# Reshaping an antibody interface with FAM13B

The antibody Fv studied here covers a helical surface of human FAM13B, where a patch of leucine and phenylalanine side chains lies among glutamines, a histidine and a cluster of charged residues.

Target sequence: IPLDELQQGGHPDNEVPFIVRHVVDYIEEHGGLEQQGLFQVNGNAETVEWLRQRYDSGEEVDLVKEADVPSAISLLRFFLQELPEPVIPGSLHIHLMQLSQDYNNEDEFGRKLRFLLQQLPPVNYSLLKFLCRFLANVASHHEEIWSANSLAAVFGPDVFHIYTDVEDMKEQEIVSRIMAGLLENYYEFF

Starting antibody: VH: QVQLVESGGGVVQPGRSLRLSCTASGFTFSSYGMHWVRQAPAKGLEWVATIWYDGSNKQYADSVKGRFTFSRDNSQDTLYLQLNSLRPEDTAVYYCARDQYEDHWAPYAFDIWGQGTMVTVSS VL: AIRMTQSPSSFSASTGDRVTITCRASQGISSYVAWYQQKSGKAPKFLIYAASTLQSGVPSRFSGSGSGTDFTLTINSLQSEDFATYYCQQYYSYPWTFGQGTRVEIT

Backbone model:
Amino acid sequence: IPLDELQQGGHPDNEVPFIVRHVVDYIEEHGGLEQQGLFQVNGNAETVEWLRQRYDSGEEVDLVKEADVPSAISLLRFFLQELPEPVIPGSLHIHLMQLSQDYNNEDEFGRKLRFLLQQLPPVNYSLLKFLCRFLANVASHHEEIWSANSLAAVFGPDVFHIYTDVEDMKEQEIVSRIMAGLLENYYEFF
Amino acid sequence: QVQLVESGGGVVQPGRSLRLSCTASGFTFSSYGMHWVRQAPAKGLEWVATIWYDGSNKQYADSVKGRFTFSRDNSQDTLYLQLNSLRPEDTAVYYCARDQYEDHWAPYAFDIWGQGTMVTVSS
Amino acid sequence: AIRMTQSPSSFSASTGDRVTITCRASQGISSYVAWYQQKSGKAPKFLIYAASTLQSGVPSRFSGSGSGTDFTLTINSLQSEDFATYYCQQYYSYPWTFGQGTRVEIT
Repeated sequence: IPLDELQQGGHPDNEVPFIVRHVVDYIEEHGGLEQQGLFQVNGNAETVEWLRQRYDSGEEVDLVKEADVPSAISLLRFFLQELPEPVIPGSLHIHLMQLSQDYNNEDEFGRKLRFLLQQLPPVNYSLLKFLCRFLANVASHHEEIWSANSLAAVFGPDVFHIYTDVEDMKEQEIVSRIMAGLLENYYEFF
Repeated sequence: QVQLVESGGGVVQPGRSLRLSCTASGFTFSSYGMHWVRQAPAKGLEWVATIWYDGSNKQYADSVKGRFTFSRDNSQDTLYLQLNSLRPEDTAVYYCARDQYEDHWAPYAFDIWGQGTMVTVSS
Repeated sequence: AIRMTQSPSSFSASTGDRVTITCRASQGISSYVAWYQQKSGKAPKFLIYAASTLQSGVPSRFSGSGSGTDFTLTINSLQSEDFATYYCQQYYSYPWTFGQGTRVEIT
């Protein structure tokens, strides 16, 4: 379901979809984020699919009773992956790839990235801001285990819908650098 | 010679509409981002809108968002600014301006300006 | 929005004078500043970009400086054609904003 339809159907303006807020709140409250590899471990596939169907139908979900942190993380990532358009739409990808020309000019890289974020639909911007705040907090509070770079490598593909395949590996490097920059400099961009 | 020529200004009542045009010549129009900037009588410059070289993205000042629509026709080297629901505070000379660099989506400075067209919104 | 504040608002000067106009940004904008000259009844004319780089065809008596928040336009020997209003503009972040203008008048 497109992001603009999810927001219109359930929550006030400038809010993220309920599933995202609920899952992120659960992950933050129930911890275990100090475990190495936690964001790279898949939750139980049957559990994740069953929870997803219940959120889609509008049923109440008690994550404390019915999930664990790996399943909540998987559910969040699956939500990002299943959007009809990525959080950062394909229409911007050509220009995002061109940011590689400015790797050695931090001011210009940041200026152009900020400009591209201003092109996002409001609902996409709100979701990106919420997600980046969550991930930046993880990086700052668990820095011995989670760096901005490591979280960007996990969530960057989900935010852009750019994964390892026949496409240029250079695209994944650029995506990770953009995502890491957003996490490291959160308040500069949001 | 590089030139931008605006047209379509006039005197209208509040709530009415106008369509401004800007015709470009002397350069590869489809390679440049373009802007509208306005200047109320005896006032400073105010940015109004920006359009990418290919027309795929547009940005508007908050004061005109939802009322003004910026478009371009690269086959005719022409910009359009549709001014809807006009208010007295929209009274200004409207300039079109060219972004500084070819083949660029990120805005820079405005290197070529037209002479402007006057829009007056009054009862 | 990034506010650009120019000073002075106006002043009188004579041909041959050294003139300095300042522009202050409400936040750091690196060197993403342009300067324009506007004569009464005419369109603005592009003078300087990147805080200090002169546009082709602009006389060398014009110069710009600054980085961060404080920027200066200098005219080193004012000529009769330089009496005009001058605007700074930031192009660091949307929305693009101009200073309120500085009018240079003949004494």

All interfaces here are computer models, and each effect on binding is predicted from them rather than measured. Numbering runs sequentially along each chain. Antibody residues are marked heavy or light, and unmarked residues belong to FAM13B.

At the start, heavy Trp52 and heavy Trp105 rest against His95, Phe115 and Leu116, while light Trp96 also meets Phe115. Heavy Tyr108 and light Tyr32 engage the charged region around Glu108 and Arg111. Each trial is compared with the baseline, the best design up to that point.

## 1. Heavy S56Y

Heavy S56Y, in CDR-H2, scores level with the baseline and is not kept. Neither serine nor tyrosine holds a lasting contact with FAM13B, and shifts among neighboring contacts appear to cancel out.

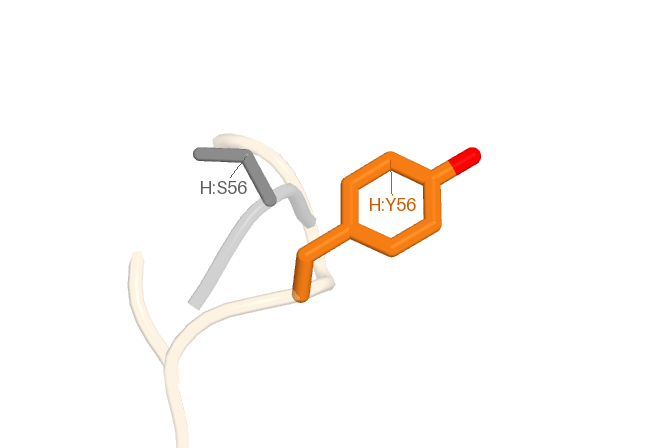
Heavy S56Y has no target residue near enough to draw; close-ups show old side chains in gray, new ones in orange and target residues in blue. Dashes in these pictures mark polar contacts in a single prediction; some don't hold up in repeat predictions, and the text doesn't count them.

## 2. Light S93Q

In CDR-L3, light S93Q gives a slight predicted gain. Serine only grazes Arg114 and Gln118, whereas the longer glutamine lies against Arg114, which may explain the difference. This becomes the baseline.

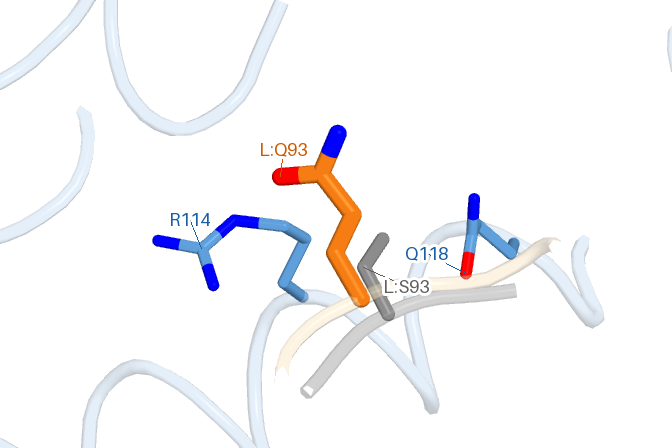
Light S93Q is shown with target Arg114 and Gln118.

## 3. Heavy Q59D/P107V and light Y92D

Combining heavy Q59D/P107V with light Y92D brings a large predicted loss. In the baseline, heavy Gln59 hydrogen-bonds to Gln119, heavy Pro107 touches Phe115 and bonds to Arg111 through its backbone, and light Tyr92 lies against Arg111 and Arg114.

The mutant cannot be placed reliably, so its contacts are unknown. Shortening two contacting side chains to charged aspartates could be responsible, as could losing a proline that may stiffen CDR-H3. All three mutations are dropped.

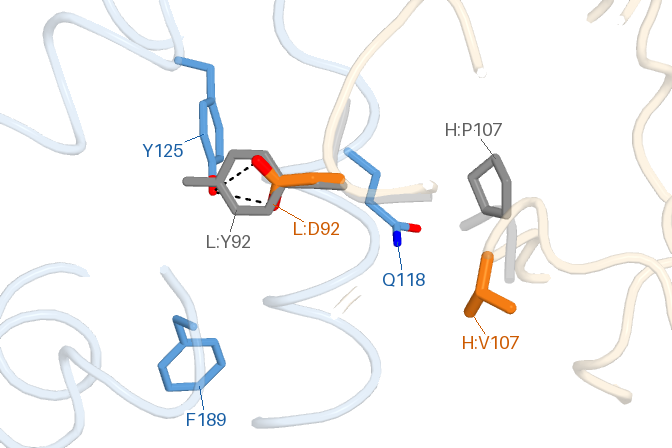
Light Y92D and heavy P107V appear with target Gln118, Tyr125 and Phe189, with the old antibody overlaid on the new pose.

## 4. Heavy W105H and light Y91T

Heavy W105H with light Y91T scores far below the baseline and is discarded. Heavy Trp105 in CDR-H3 spans His95, Lys112, Phe115 and Leu116 and hydrogen-bonds to His95 and Gln98. The backbone of light Tyr91 bonds to Arg111.

Again, no trustworthy arrangement emerges. The smaller, more polar histidine probably cannot cover the same patch, although the threonine might also disturb CDR-L3.

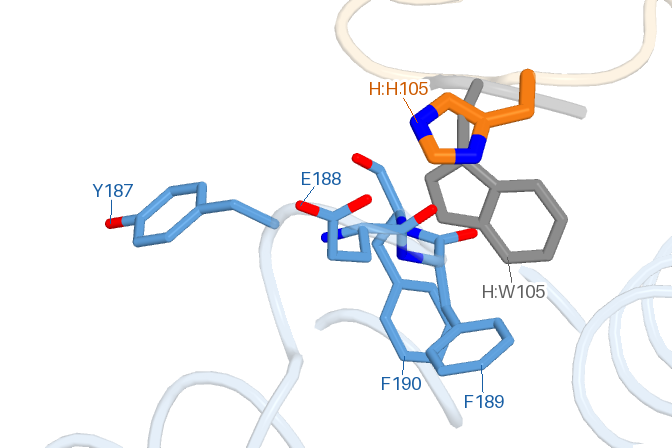
Heavy W105H appears with target Tyr187, Glu188, Phe189 and Phe190, with the old antibody overlaid on the new pose.

## 5. Heavy N57L and light Q93S/W96L

Heavy N57L plus light Q93S/W96L yields a large predicted gain and becomes the baseline. Heavy Leu57 gives up asparagine's hydrogen bond to Gln119 but rests against both Gln119 and His95. The restored light Ser93 still meets Arg114, and light Leu96 keeps the Phe115 contact with less bulk.

Nearby, the backbone of heavy Lys58 gains a bond to Gln119, while heavy Gln59 switches its bond from Gln119 to the Gln118 backbone. A smaller neighbor for Phe115 may let the loops settle differently, but no single mutation can take the credit.

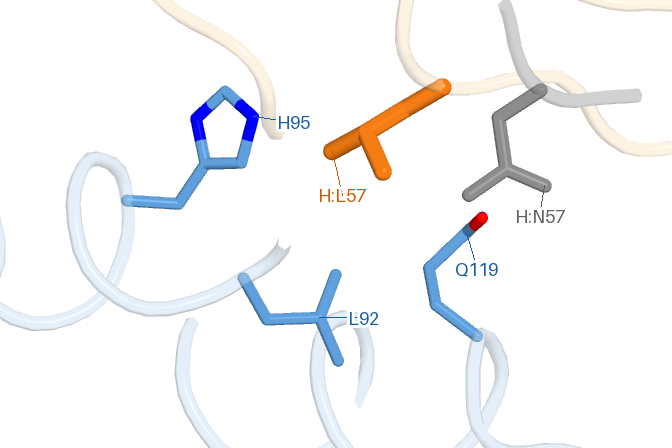
Heavy N57L is shown with target Leu92, His95 and Gln119.

## 6. Light S93E

Light S93E leaves the prediction essentially unchanged and is set aside. Glutamate touches Arg114 as serine does, but no salt bridge appears despite their opposite charges.

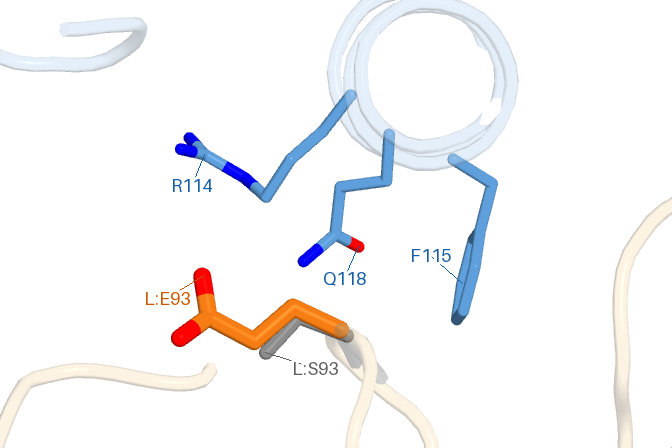
Light S93E is shown with target Arg114, Phe115 and Gln118.

## 7. Heavy H104E and light S30R

Together, heavy H104E and light S30R tie with the baseline, which stays in place. Heavy His104 hardly reaches Lys112, whereas glutamate forms a salt bridge with it. In CDR-L1, light Arg30 replaces serine's hydrogen bond to Asp107 with salt bridges to Asp107 and Glu188. Such pairs may only repay the cost of stripping water from their charges.

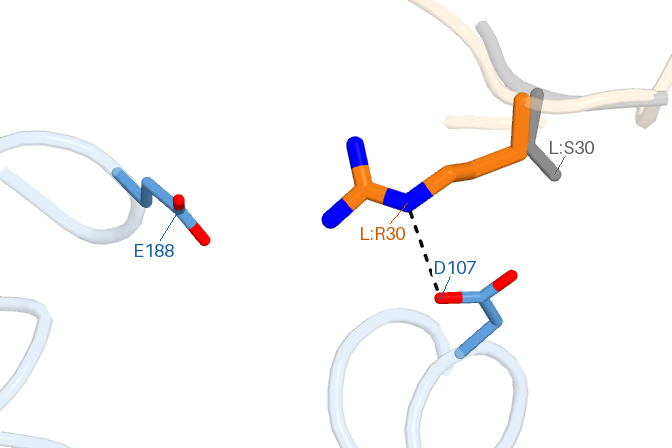
Light S30R is shown with target Asp107 and Glu188.

## 8. Heavy S56Y/L57Q

Heavy S56Y/L57Q produces neither a predicted gain nor a loss, and is not retained. Heavy Ser56 now hydrogen-bonds to His95, a link that tyrosine forfeits. Heavy Gln57 exchanges leucine's packing against His95 and Gln119 for contact with Leu92 and a bond to Gln119. A new bond from heavy Asp54 to His95 may help balance the trade.

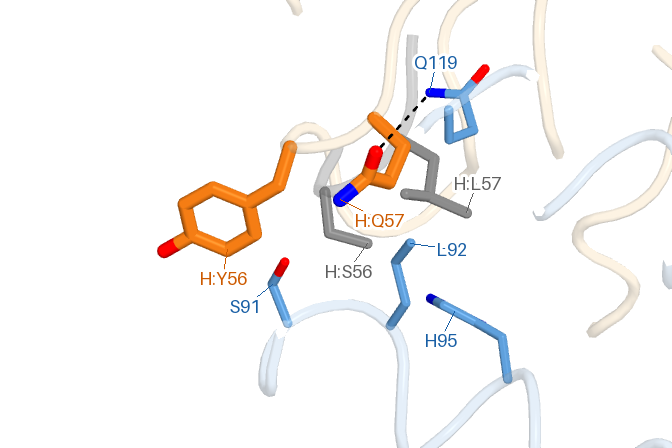
Heavy S56Y/L57Q is shown with target Ser91, Leu92, His95 and Gln119.

## 9. Heavy L57N/H104E and light S31K

With heavy L57N/H104E and light S31K, the design scores above the baseline and replaces it. Heavy Asn57 recovers its hydrogen bond to Gln119, heavy Glu104 pairs with Lys112, and heavy Trp52 gains contact with Leu92, Leu116 and Gln119. Light Lys31, like the serine before it, has no persistent partner.

The gain may reflect these changes acting together, since the same salt bridge brings no net benefit in trial 7.

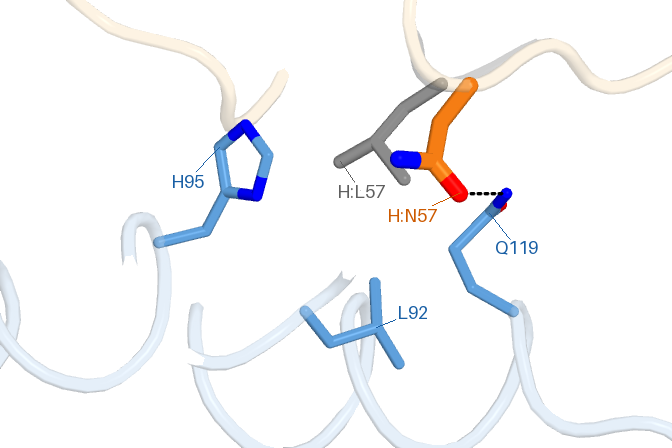
Heavy L57N is shown with target Leu92, His95 and Gln119.

## 10. Heavy S56Y/N57Q and light K31S

The prediction holds steady under heavy S56Y/N57Q and light K31S, so the baseline stands. Heavy Tyr56 loses the His95 bond, while heavy Gln57 preserves the Gln119 bond and reaches Leu92. Light position 31 has no stable contact either way.

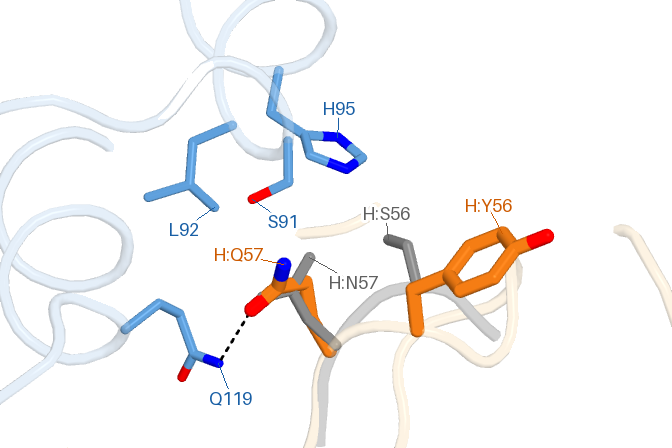
Heavy S56Y/N57Q is shown with target Ser91, Leu92, His95 and Gln119.

## 11. Heavy S56Y

Alone on this baseline, heavy S56Y scores about the same and is not adopted. Tyrosine trades the His95 hydrogen bond for contact with Ser91, suggesting that this bond is dispensable.

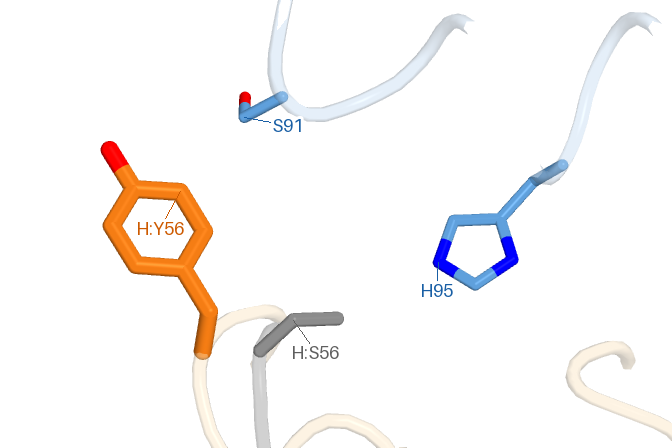
Heavy S56Y is shown with target Ser91 and His95.

## 12. Heavy S56H and light K31S/S93Y

Heavy S56H with light K31S/S93Y makes no clear predicted difference. Light Tyr93 leans on Gln118, which serine merely brushes, but heavy His56 loses the His95 bond. Light position 31 remains unengaged. None of the mutations carries forward.

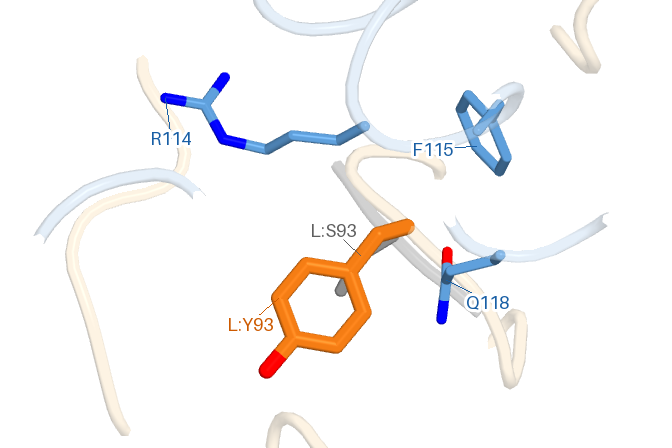
Light S93Y is shown with target Arg114, Phe115 and Gln118.

## 13. Heavy S56Y and light K31S/S93D

Heavy S56Y plus light K31S/S93D scores on a par with the baseline and is left behind. Light Asp93 contacts Arg114 and hydrogen-bonds to Gln118, while light Ser31 finds no partner. Lost heavy-chain bonds to His95, Gln98 and Gln119 may offset the additions.

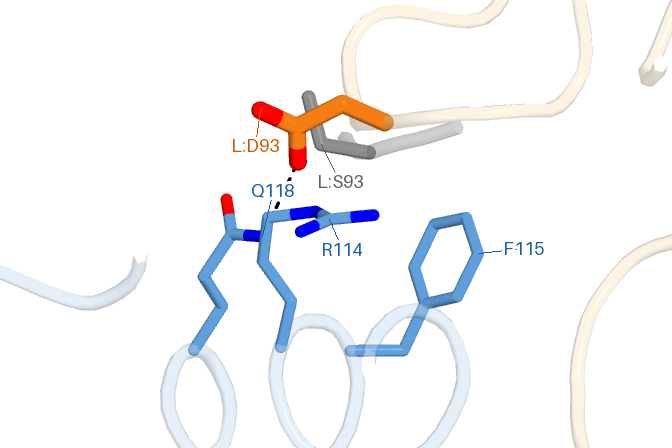
Light S93D is shown with target Arg114, Phe115 and Gln118.

## 14. Light S30K

Light S30K is predicted to be neutral, and the baseline remains. Lysine replaces serine's Asp107 hydrogen bond with salt bridges to Asp107 and Glu188, while heavy Trp52 loses touch with Leu116. As with arginine here, extra charge pairing brings no evident advantage.

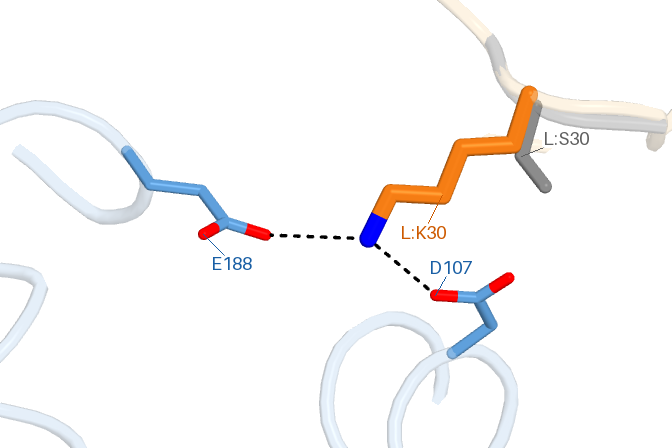
Light S30K is shown with target Asp107 and Glu188.

## What FAM13B wants from a binder

The best design comes from trial 9 and scores far above the start, with a confidently modelled interface. Its net mutations are heavy H104E and light S31K/W96L.

Final antibody: VH: QVQLVESGGGVVQPGRSLRLSCTASGFTFSSYGMHWVRQAPAKGLEWVATIWYDGSNKQYADSVKGRFTFSRDNSQDTLYLQLNSLRPEDTAVYYCARDQYEDEWAPYAFDIWGQGTMVTVSS VL: AIRMTQSPSSFSASTGDRVTITCRASQGISKYVAWYQQKSGKAPKFLIYAASTLQSGVPSRFSGSGSGTDFTLTINSLQSEDFATYYCQQYYSYPLTFGQGTRVEIT

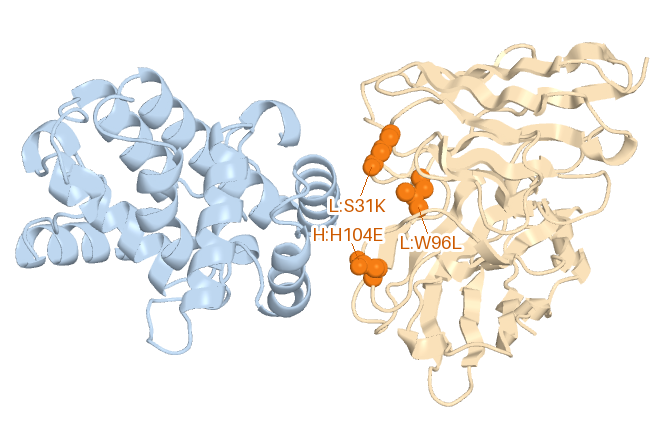
The whole final complex shows FAM13B in pale blue and the antibody in pale orange, with side chains that differ from the start as orange spheres.

The predictions favor broad aromatic cover of His95 and Leu116 by heavy Trp52 and heavy Trp105, with heavy Pro107, light Tyr94 and light Leu96 around Phe115. Leucine at light 96 is the only mutation surviving from the largest gain, though it is never tested alone.

Around this core, the favored design offers polar partners: heavy Asn57 and heavy Gln59 for Gln119, heavy Glu104 for Lys112, and tyrosines at heavy 108, light 32 and light 92 for the charged stretch from Asp107 to Arg114.

Heavy 56 and light 30, 31 and 93 appear tolerant of the substitutions tried, and added salt bridges do not reliably improve predicted binding. The combinations to avoid are those that shrink heavy Trp105 and light Tyr91 together, or replace heavy Pro107 while putting aspartates at heavy 59 and light 92.